The nanobody covered a compact patch on a bacterial integron gene cassette protein: a short, tyrosine-rich strand, the loops at either end of it, and neighbouring helical turns that carry glutamates. No experiments were done, so all structures and binding outcomes here are computed predictions.

Target sequence: MARIVGNIGVKNIRFTKDKIYFELKDGREIGAPLDWFPRLKNASPEERENYYLTANGTGVHWESLDEDISIKYLLREQFCLLDATTERLKA

Starting nanobody: QVQLVESGGGLVQAGGSLRLSCGASGTLDNLLLIGWYRQASGKQRELVASINDKGSTYYADSVKGRFTISRDNAKNTVYLQMNSLKPEDTAVYYCKARLDVNGDQVAYWGQGTQVTVSS

Residues are numbered sequentially along each chain, not by an antibody scheme. At the start, the binder's CDR1 and CDR3 met the target's Tyr52, CDR2 lay along the stretch from Glu47 to Tyr51, and framework Tyr37 joined Lys96 in contacting the target's Glu63. Each variant was built on and compared with the template, the best design up to that point.

## Variant 1: N52G

Asn52, in the binder's CDR2, hydrogen-bonded to the backbone of the target's Glu49 and Tyr51. With N52G, the nanobody was predicted to bind far more loosely than the template. It could not be placed reliably on the target. Glycine has no side chain to make those bonds, so the edit probably removed an anchor.

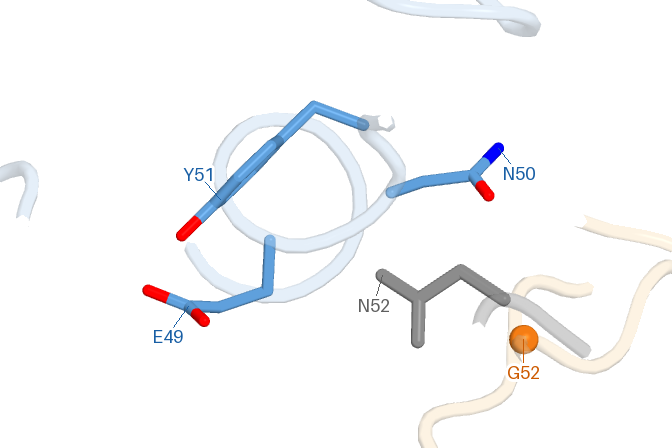
N52G overlaid on the template's pose near the target's Glu49, Asn50 and Tyr51, with the old side chain in gray, the new residue in orange and the target in blue. Here and below, any dashes link polar atoms that lie close in one sampled model; the text counts only contacts that most of the models share.

## Variant 2: N52D/Y58R/G103R

Besides Asn52, this variant changed the binder's Tyr58, which rested on the target's Glu47, Asn50 and Ser64, and Gly103, which grazed its Ala55 and Asn56. The template was predicted to remain much the better binder. The variant's position was uncertain, and no edit could be singled out. Aspartate, though, lacks the amide with which asparagine donates hydrogen bonds.

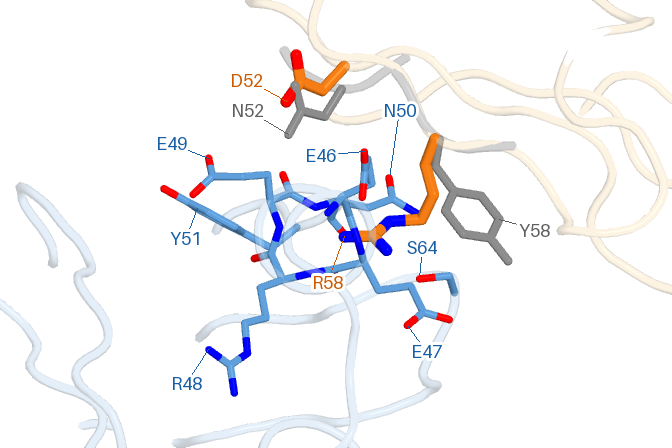
N52D and Y58R overlaid on the template's pose, beside target residues Glu46 to Tyr51 and Ser64.

## Variant 3: S56G

Ser56 in CDR2 only brushed the target's Glu49. The predicted consequence of S56G was weaker binding, with no dependable pose. So light a contact hardly explains this, but glycine may have made the loop too flexible.

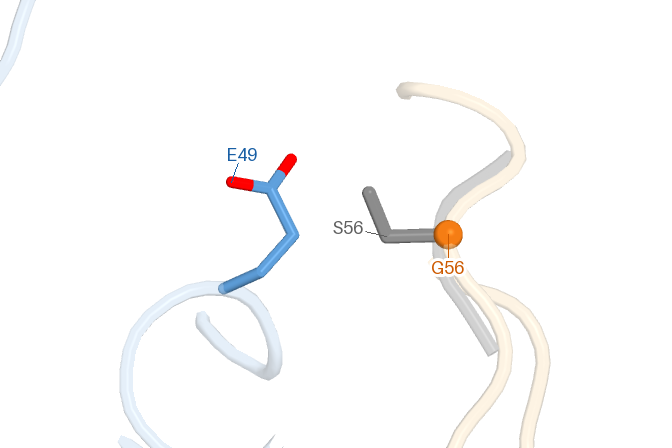
S56G beside the target's Glu49.

## Variant 4: K96R

Lys96, at the base of CDR3, formed a salt bridge with the target's Glu63. K96R gave a nanobody expected to bind more loosely. Arginine kept the bridge, so charge was not the evident problem. Its broader head may have fitted less well among the other binder residues around that glutamate.

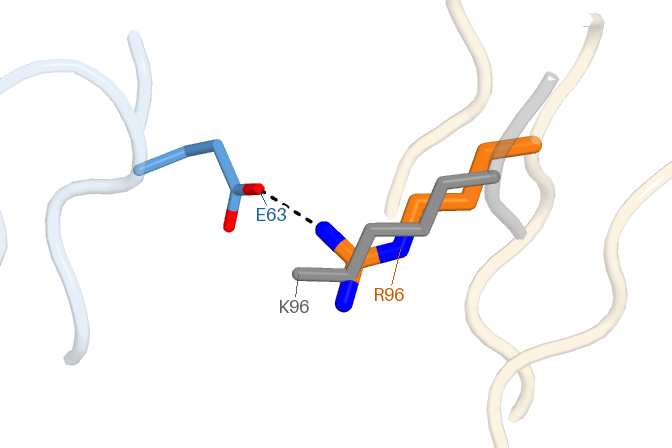
K96R with the target's Glu63.

## Variant 5: L32Y/Y58S/R98S

The binder's Leu32 and Arg98 both lay against the target's Tyr52, the arginine also hydrogen-bonding to it, while Tyr58 covered the target's Asn50 and nearby residues. With all three replaced, the template was predicted to be the better binder. No trustworthy pose emerged. The serines presumably gave up much contact surface, but their effect could not be separated from that of L32Y.

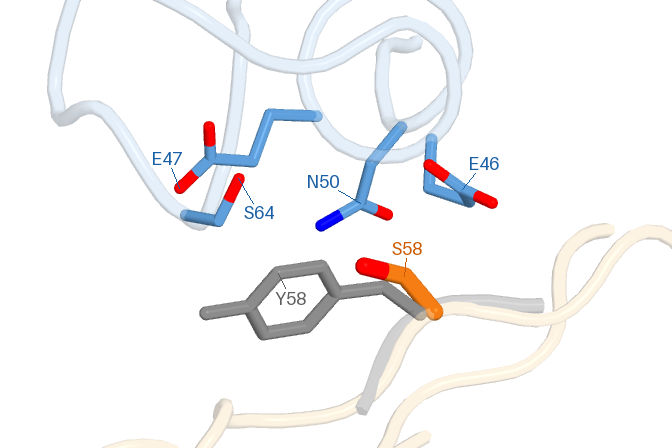
Y58S overlaid on the template's pose near the target's Glu46, Glu47, Asn50 and Ser64.

## Variant 6: D53F

Asp53 in CDR2 made only glancing contact with the target's Tyr51. D53F strengthened predicted binding and was carried into the template. The phenylalanine lay against the target's Tyr51, Tyr52 and Leu53. A ring probably suited this aromatic and aliphatic surface better than a carboxylate, which is costly to remove from water.

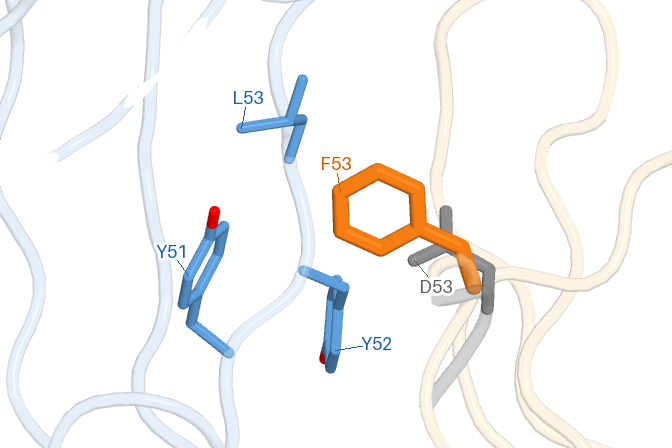
D53F with the target's Tyr51, Tyr52 and Leu53.

## Variant 7: L32I

Leu32 in CDR1 leaned on the target's Tyr52. With L32I, the nanobody was modelled as binding much more loosely. Isoleucine still reached Tyr52, although the binder's Gln105 lost contact with the target's Thr54. These contacts hardly explain so large a drop. Isoleucine branches closer to the backbone than leucine, which may have disturbed the local fit.

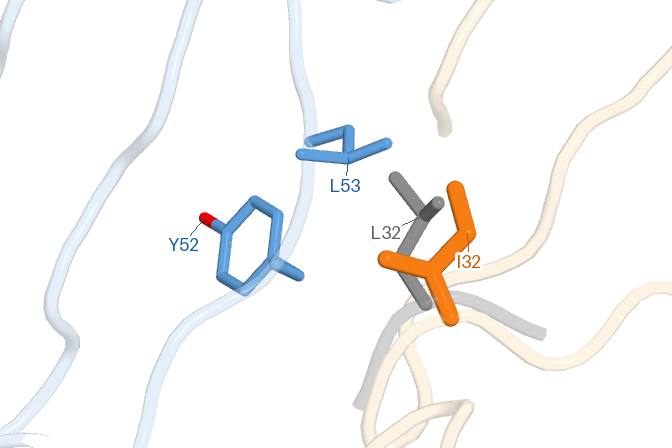
L32I near the target's Tyr52 and Leu53.

## Variant 8: T57L/Y58F/R98H

The binder's Thr57 skimmed the target's Glu46, Tyr58 lay across Glu46, Glu47, Asn50 and Ser64, and Arg98 rested on and hydrogen-bonded to the target's Tyr52. This variant was predicted to outperform the template, and all three edits were carried forward.

Each new residue kept its predecessor's contacts. Elsewhere, the binder's Gly103 gained backbone-to-backbone hydrogen bonds with the target's Ala55 and Asn56, while its Lys64 lost a salt bridge to Glu46 and its Gln105 left Thr54. The smaller histidine may have let CDR3 settle closer, but no edit could be credited alone.

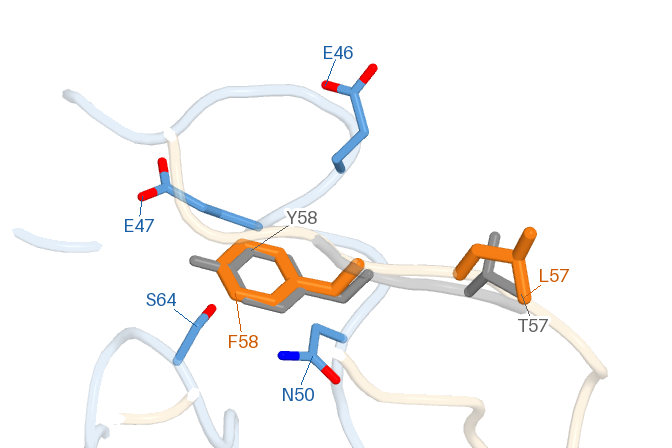
T57L and Y58F with the target's Glu46, Glu47, Asn50 and Ser64.

## Variant 9: F58W/H98D/N102G

The binder's Phe58 covered the patch around the target's Asn50, His98 engaged its Tyr52, and Asn102 grazed its Asn56. Together, the edits weakened predicted binding. Tryptophan covered the same residues, but Asp98 lost the hydrogen bond to Tyr52 and brought a negative charge close to the target's Glu63. Gly102 had no lasting contact, and Gly103 lost its bond to Asn56. Repulsion was one plausible cause among several.

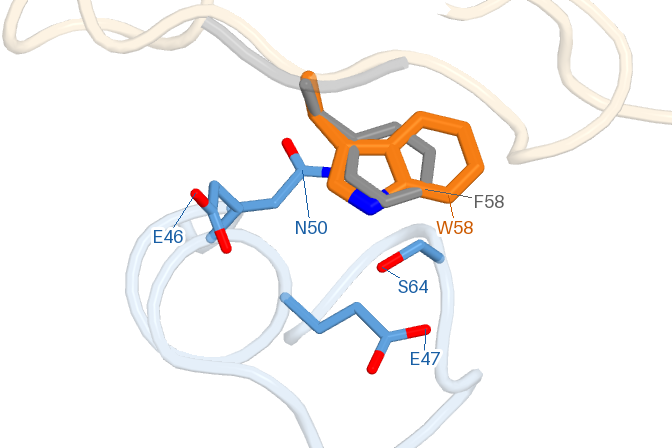
F58W with the target's Glu46, Glu47, Asn50 and Ser64.

## Variant 10: N102D

Asn102 in CDR3 sat at the edge of the interface, just reaching the target's Asn56. With N102D, the nanobody was expected to bind about as well as the template, which was retained. Aspartate made the same faint contact, suggesting a largely exposed position. The bond between the binder's Gly103 and Asn56 disappeared at no evident cost.

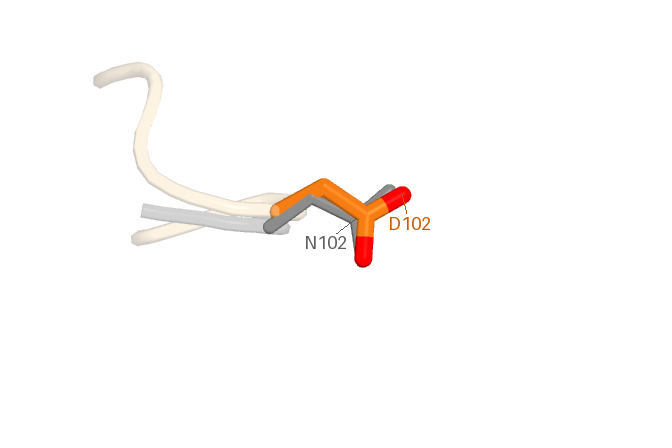
N102D, with no target residue near enough to be drawn.

## Variant 11: L32E/L57F/G103R

The binder's Leu32 lay on the target's Tyr52, Leu57 brushed its Glu46, and Gly103 bonded to the backbone of its Ala55 and Asn56. The template was predicted to be by far the better binder.

Glu32 stayed on Tyr52 and added a hydrogen bond to the backbone of the target's Leu53. Phe57 made no stable contact, and Arg103 merely rested on Asn56 without the backbone bonds. Partly burying a charge at 32 or giving up glycine's close approach could each have contributed.

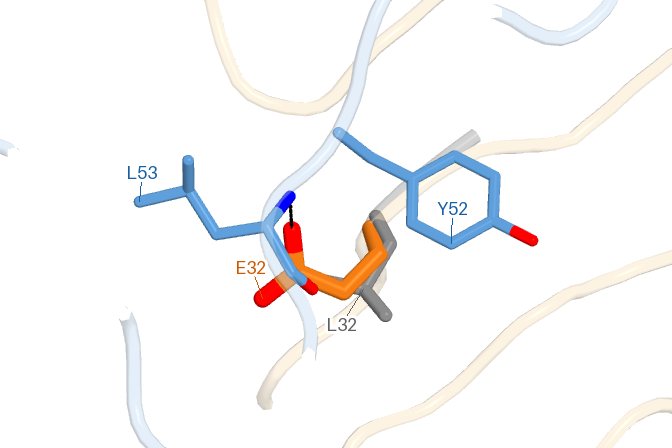
L32E with the target's Tyr52 and Leu53.

## Variant 12: L32I

L32I was tried again on the updated template, where the binder's Leu32 still met the target's Tyr52. The predicted consequence was greatly weakened binding. Isoleucine kept that contact and nothing else was seen to break. The repeat suggested that leucine's particular shape mattered, beyond its hydrophobicity.

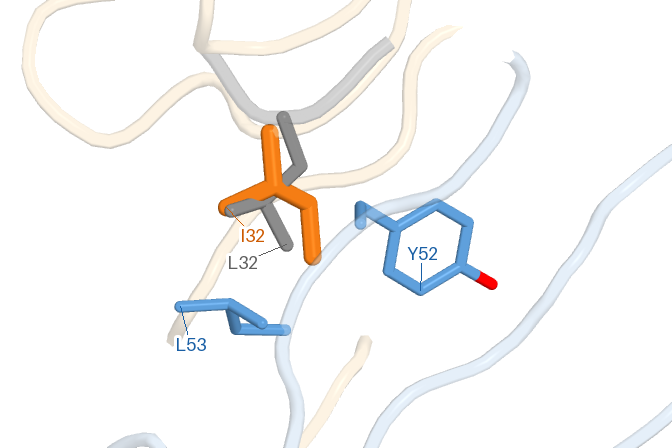
L32I in the updated template, near the target's Tyr52 and Leu53.

## Variant 13: N102Y

N102Y put a large ring where the binder's Asn102 lightly touched the target's Asn56. The variant was predicted to bind much like the template and was not adopted. Tyrosine, too, only grazed Asn56, probably leaving most of its ring in solvent.

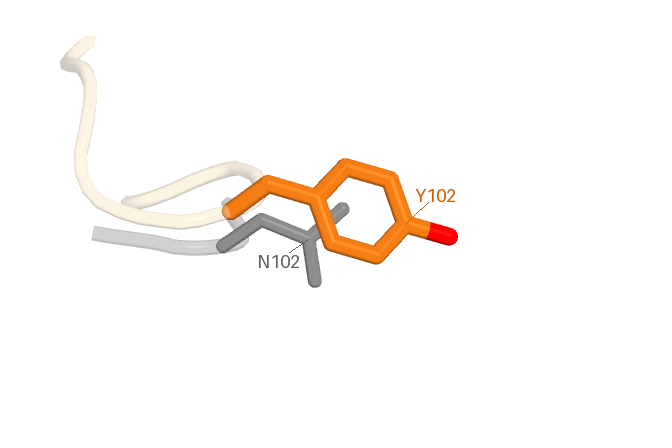
N102Y, with no target residue close enough to show.

## Variant 14: F58W

F58W was now made alone, at the binder position spanning the target's Glu46, Glu47, Asn50 and Ser64. The template was predicted to remain the better binder. Tryptophan touched the same residues, but the binder's Lys96 lost its salt bridge to the target's Glu63. That loss was not seen in variant 9, so the larger ring may simply have fitted less well, with the broken bridge as one possible symptom.

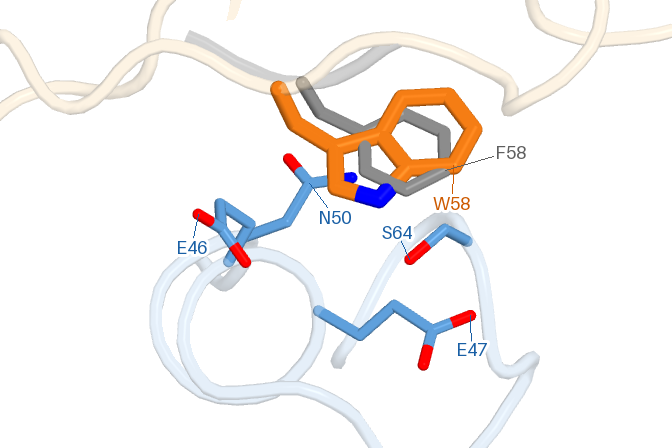
F58W alone, with the target's Glu46, Glu47, Asn50 and Ser64.

## Variant 15: L57I

Leu57 in CDR2 had only marginal contact with the target's Glu46. L57I roughly preserved predicted binding, and the template stayed unchanged. Isoleucine had no persistent contact, and the binder's Gly103 lost its bond to the target's Ala55. Position 57 appeared too peripheral for this change in branching to matter.

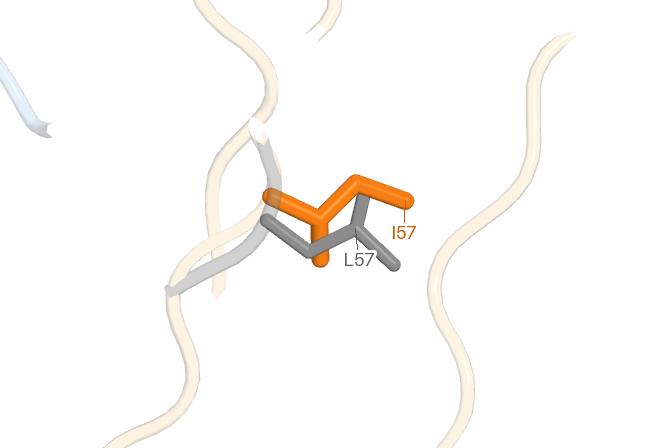
L57I, with no target residue within drawing distance.

## Variant 16: N52E

N52E placed a longer, acidic side chain where the binder's Asn52 bonded to the backbone of the target's Glu49 and Tyr51. The nanobody was predicted to bind far more loosely, and its pose could not be established. Like glycine and aspartate, glutamate has no side-chain donor for backbone carbonyls, which could explain why all three fared poorly.

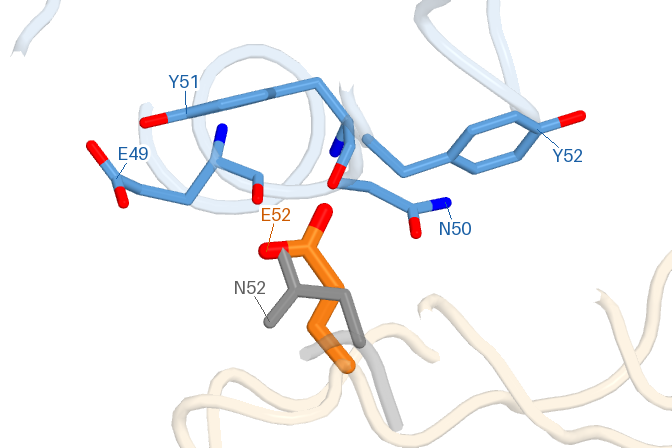
N52E overlaid on the template's pose near the target's Glu49, Asn50, Tyr51 and Tyr52.

## Variant 17: L32R/N102V/D104W

The binder's Leu32 contacted the target's Tyr52, Asn102 skimmed its Asn56, and Asp104 had no regular partner. The template was predicted to outperform this variant by a wide margin.

Arg32 still lay on Tyr52, while neither Val102 nor Trp104 engaged the target. The binder's Ser56 gained a hydrogen bond to Glu49, but Gly103 lost its bonds to Ala55 and Asn56. Earlier results made position 32 a suspect, though the CDR3 edits may also have shifted that loop.

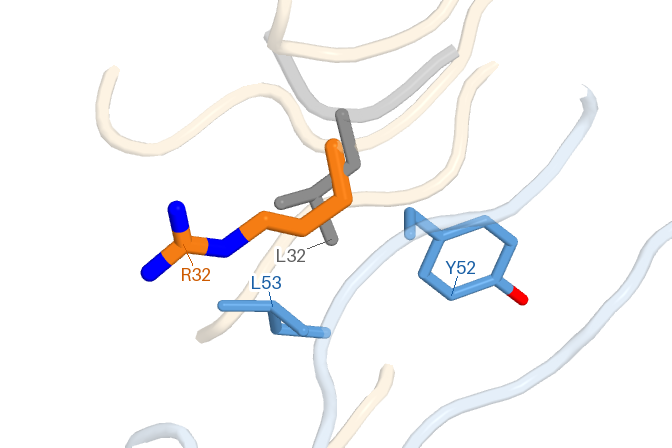
L32R with the target's Tyr52 and Leu53.

## Variant 18: L32Y

L32Y, made alone this time, set an aromatic ring where the binder's Leu32 met the target's Tyr52. The predicted consequence was much weaker binding. Tyrosine reached both Tyr52 and Leu53 of the target, while the binder's Gly103 lost its bond to Ala55. That loss had been tolerated in variant 15, so a poor fit at position 32 was the likelier cause.

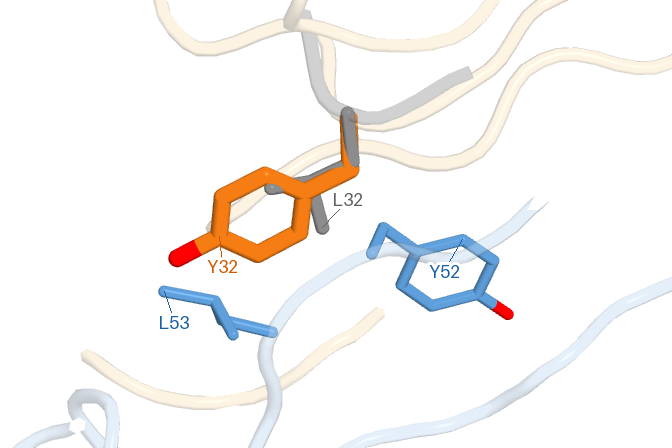
L32Y with the target's Tyr52 and Leu53.

## Variant 19: Q105A

In this template, Gln105 of CDR3 lay against the target's Tyr52. With Q105A, the nanobody was predicted to bind more tightly, and the edit was kept. Alanine preserved the contact and added none, so the contacts alone do not explain the gain. A methyl group may have offered enough packing without the cost of confining a flexible, polar side chain.

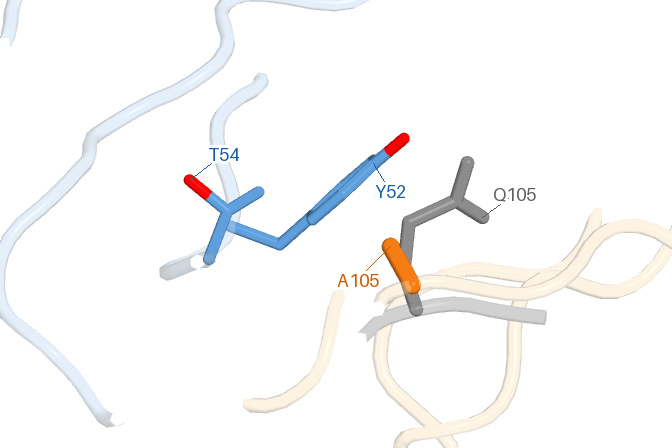
Q105A with the target's Tyr52 and Thr54.

## What the target wants

The best design was variant 19, carrying D53F/T57L/Y58F/R98H/Q105A. It had a confidently modelled interface and was predicted to bind far better than the starting nanobody.

Final sequence: QVQLVESGGGLVQAGGSLRLSCGASGTLDNLLLIGWYRQASGKQRELVASINFKGSLFYADSVKGRFTISRDNAKNTVYLQMNSLKPEDTAVYYCKAHLDVNGDAVAYWGQGTQVTVSS

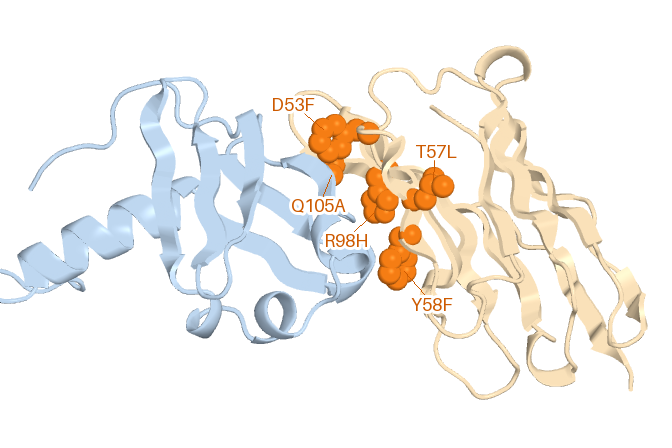
The final complex, with the target in pale blue, the binder in pale orange and the side chains that differ from the start as orange spheres.

The predictions favor a close, largely uncharged fit around the target's Tyr52. On the binder, that means leucine at 32, phenylalanine at 53 and alanine at 105, with His98 supplying a hydrogen bond, although histidine was never tested alone. In CDR2, they favor asparagine at 52 to bond to the target's backbone, serine over glycine at 56, and phenylalanine over tryptophan at 58. The target's Glu63 is best met by lysine at 96, alongside the binder's unedited Leu33 and Tyr37. Glycine at 103 seems to suit the target's Ala55 and Asn56, while positions 57 and 102 tolerated the single edits tried.

The predictions weigh most heavily against replacing the binder's Leu32 or Asn52. They also disfavor arginine at 96 and, on weaker evidence from combined edits, an acid at 98 or a bulky residue at 103.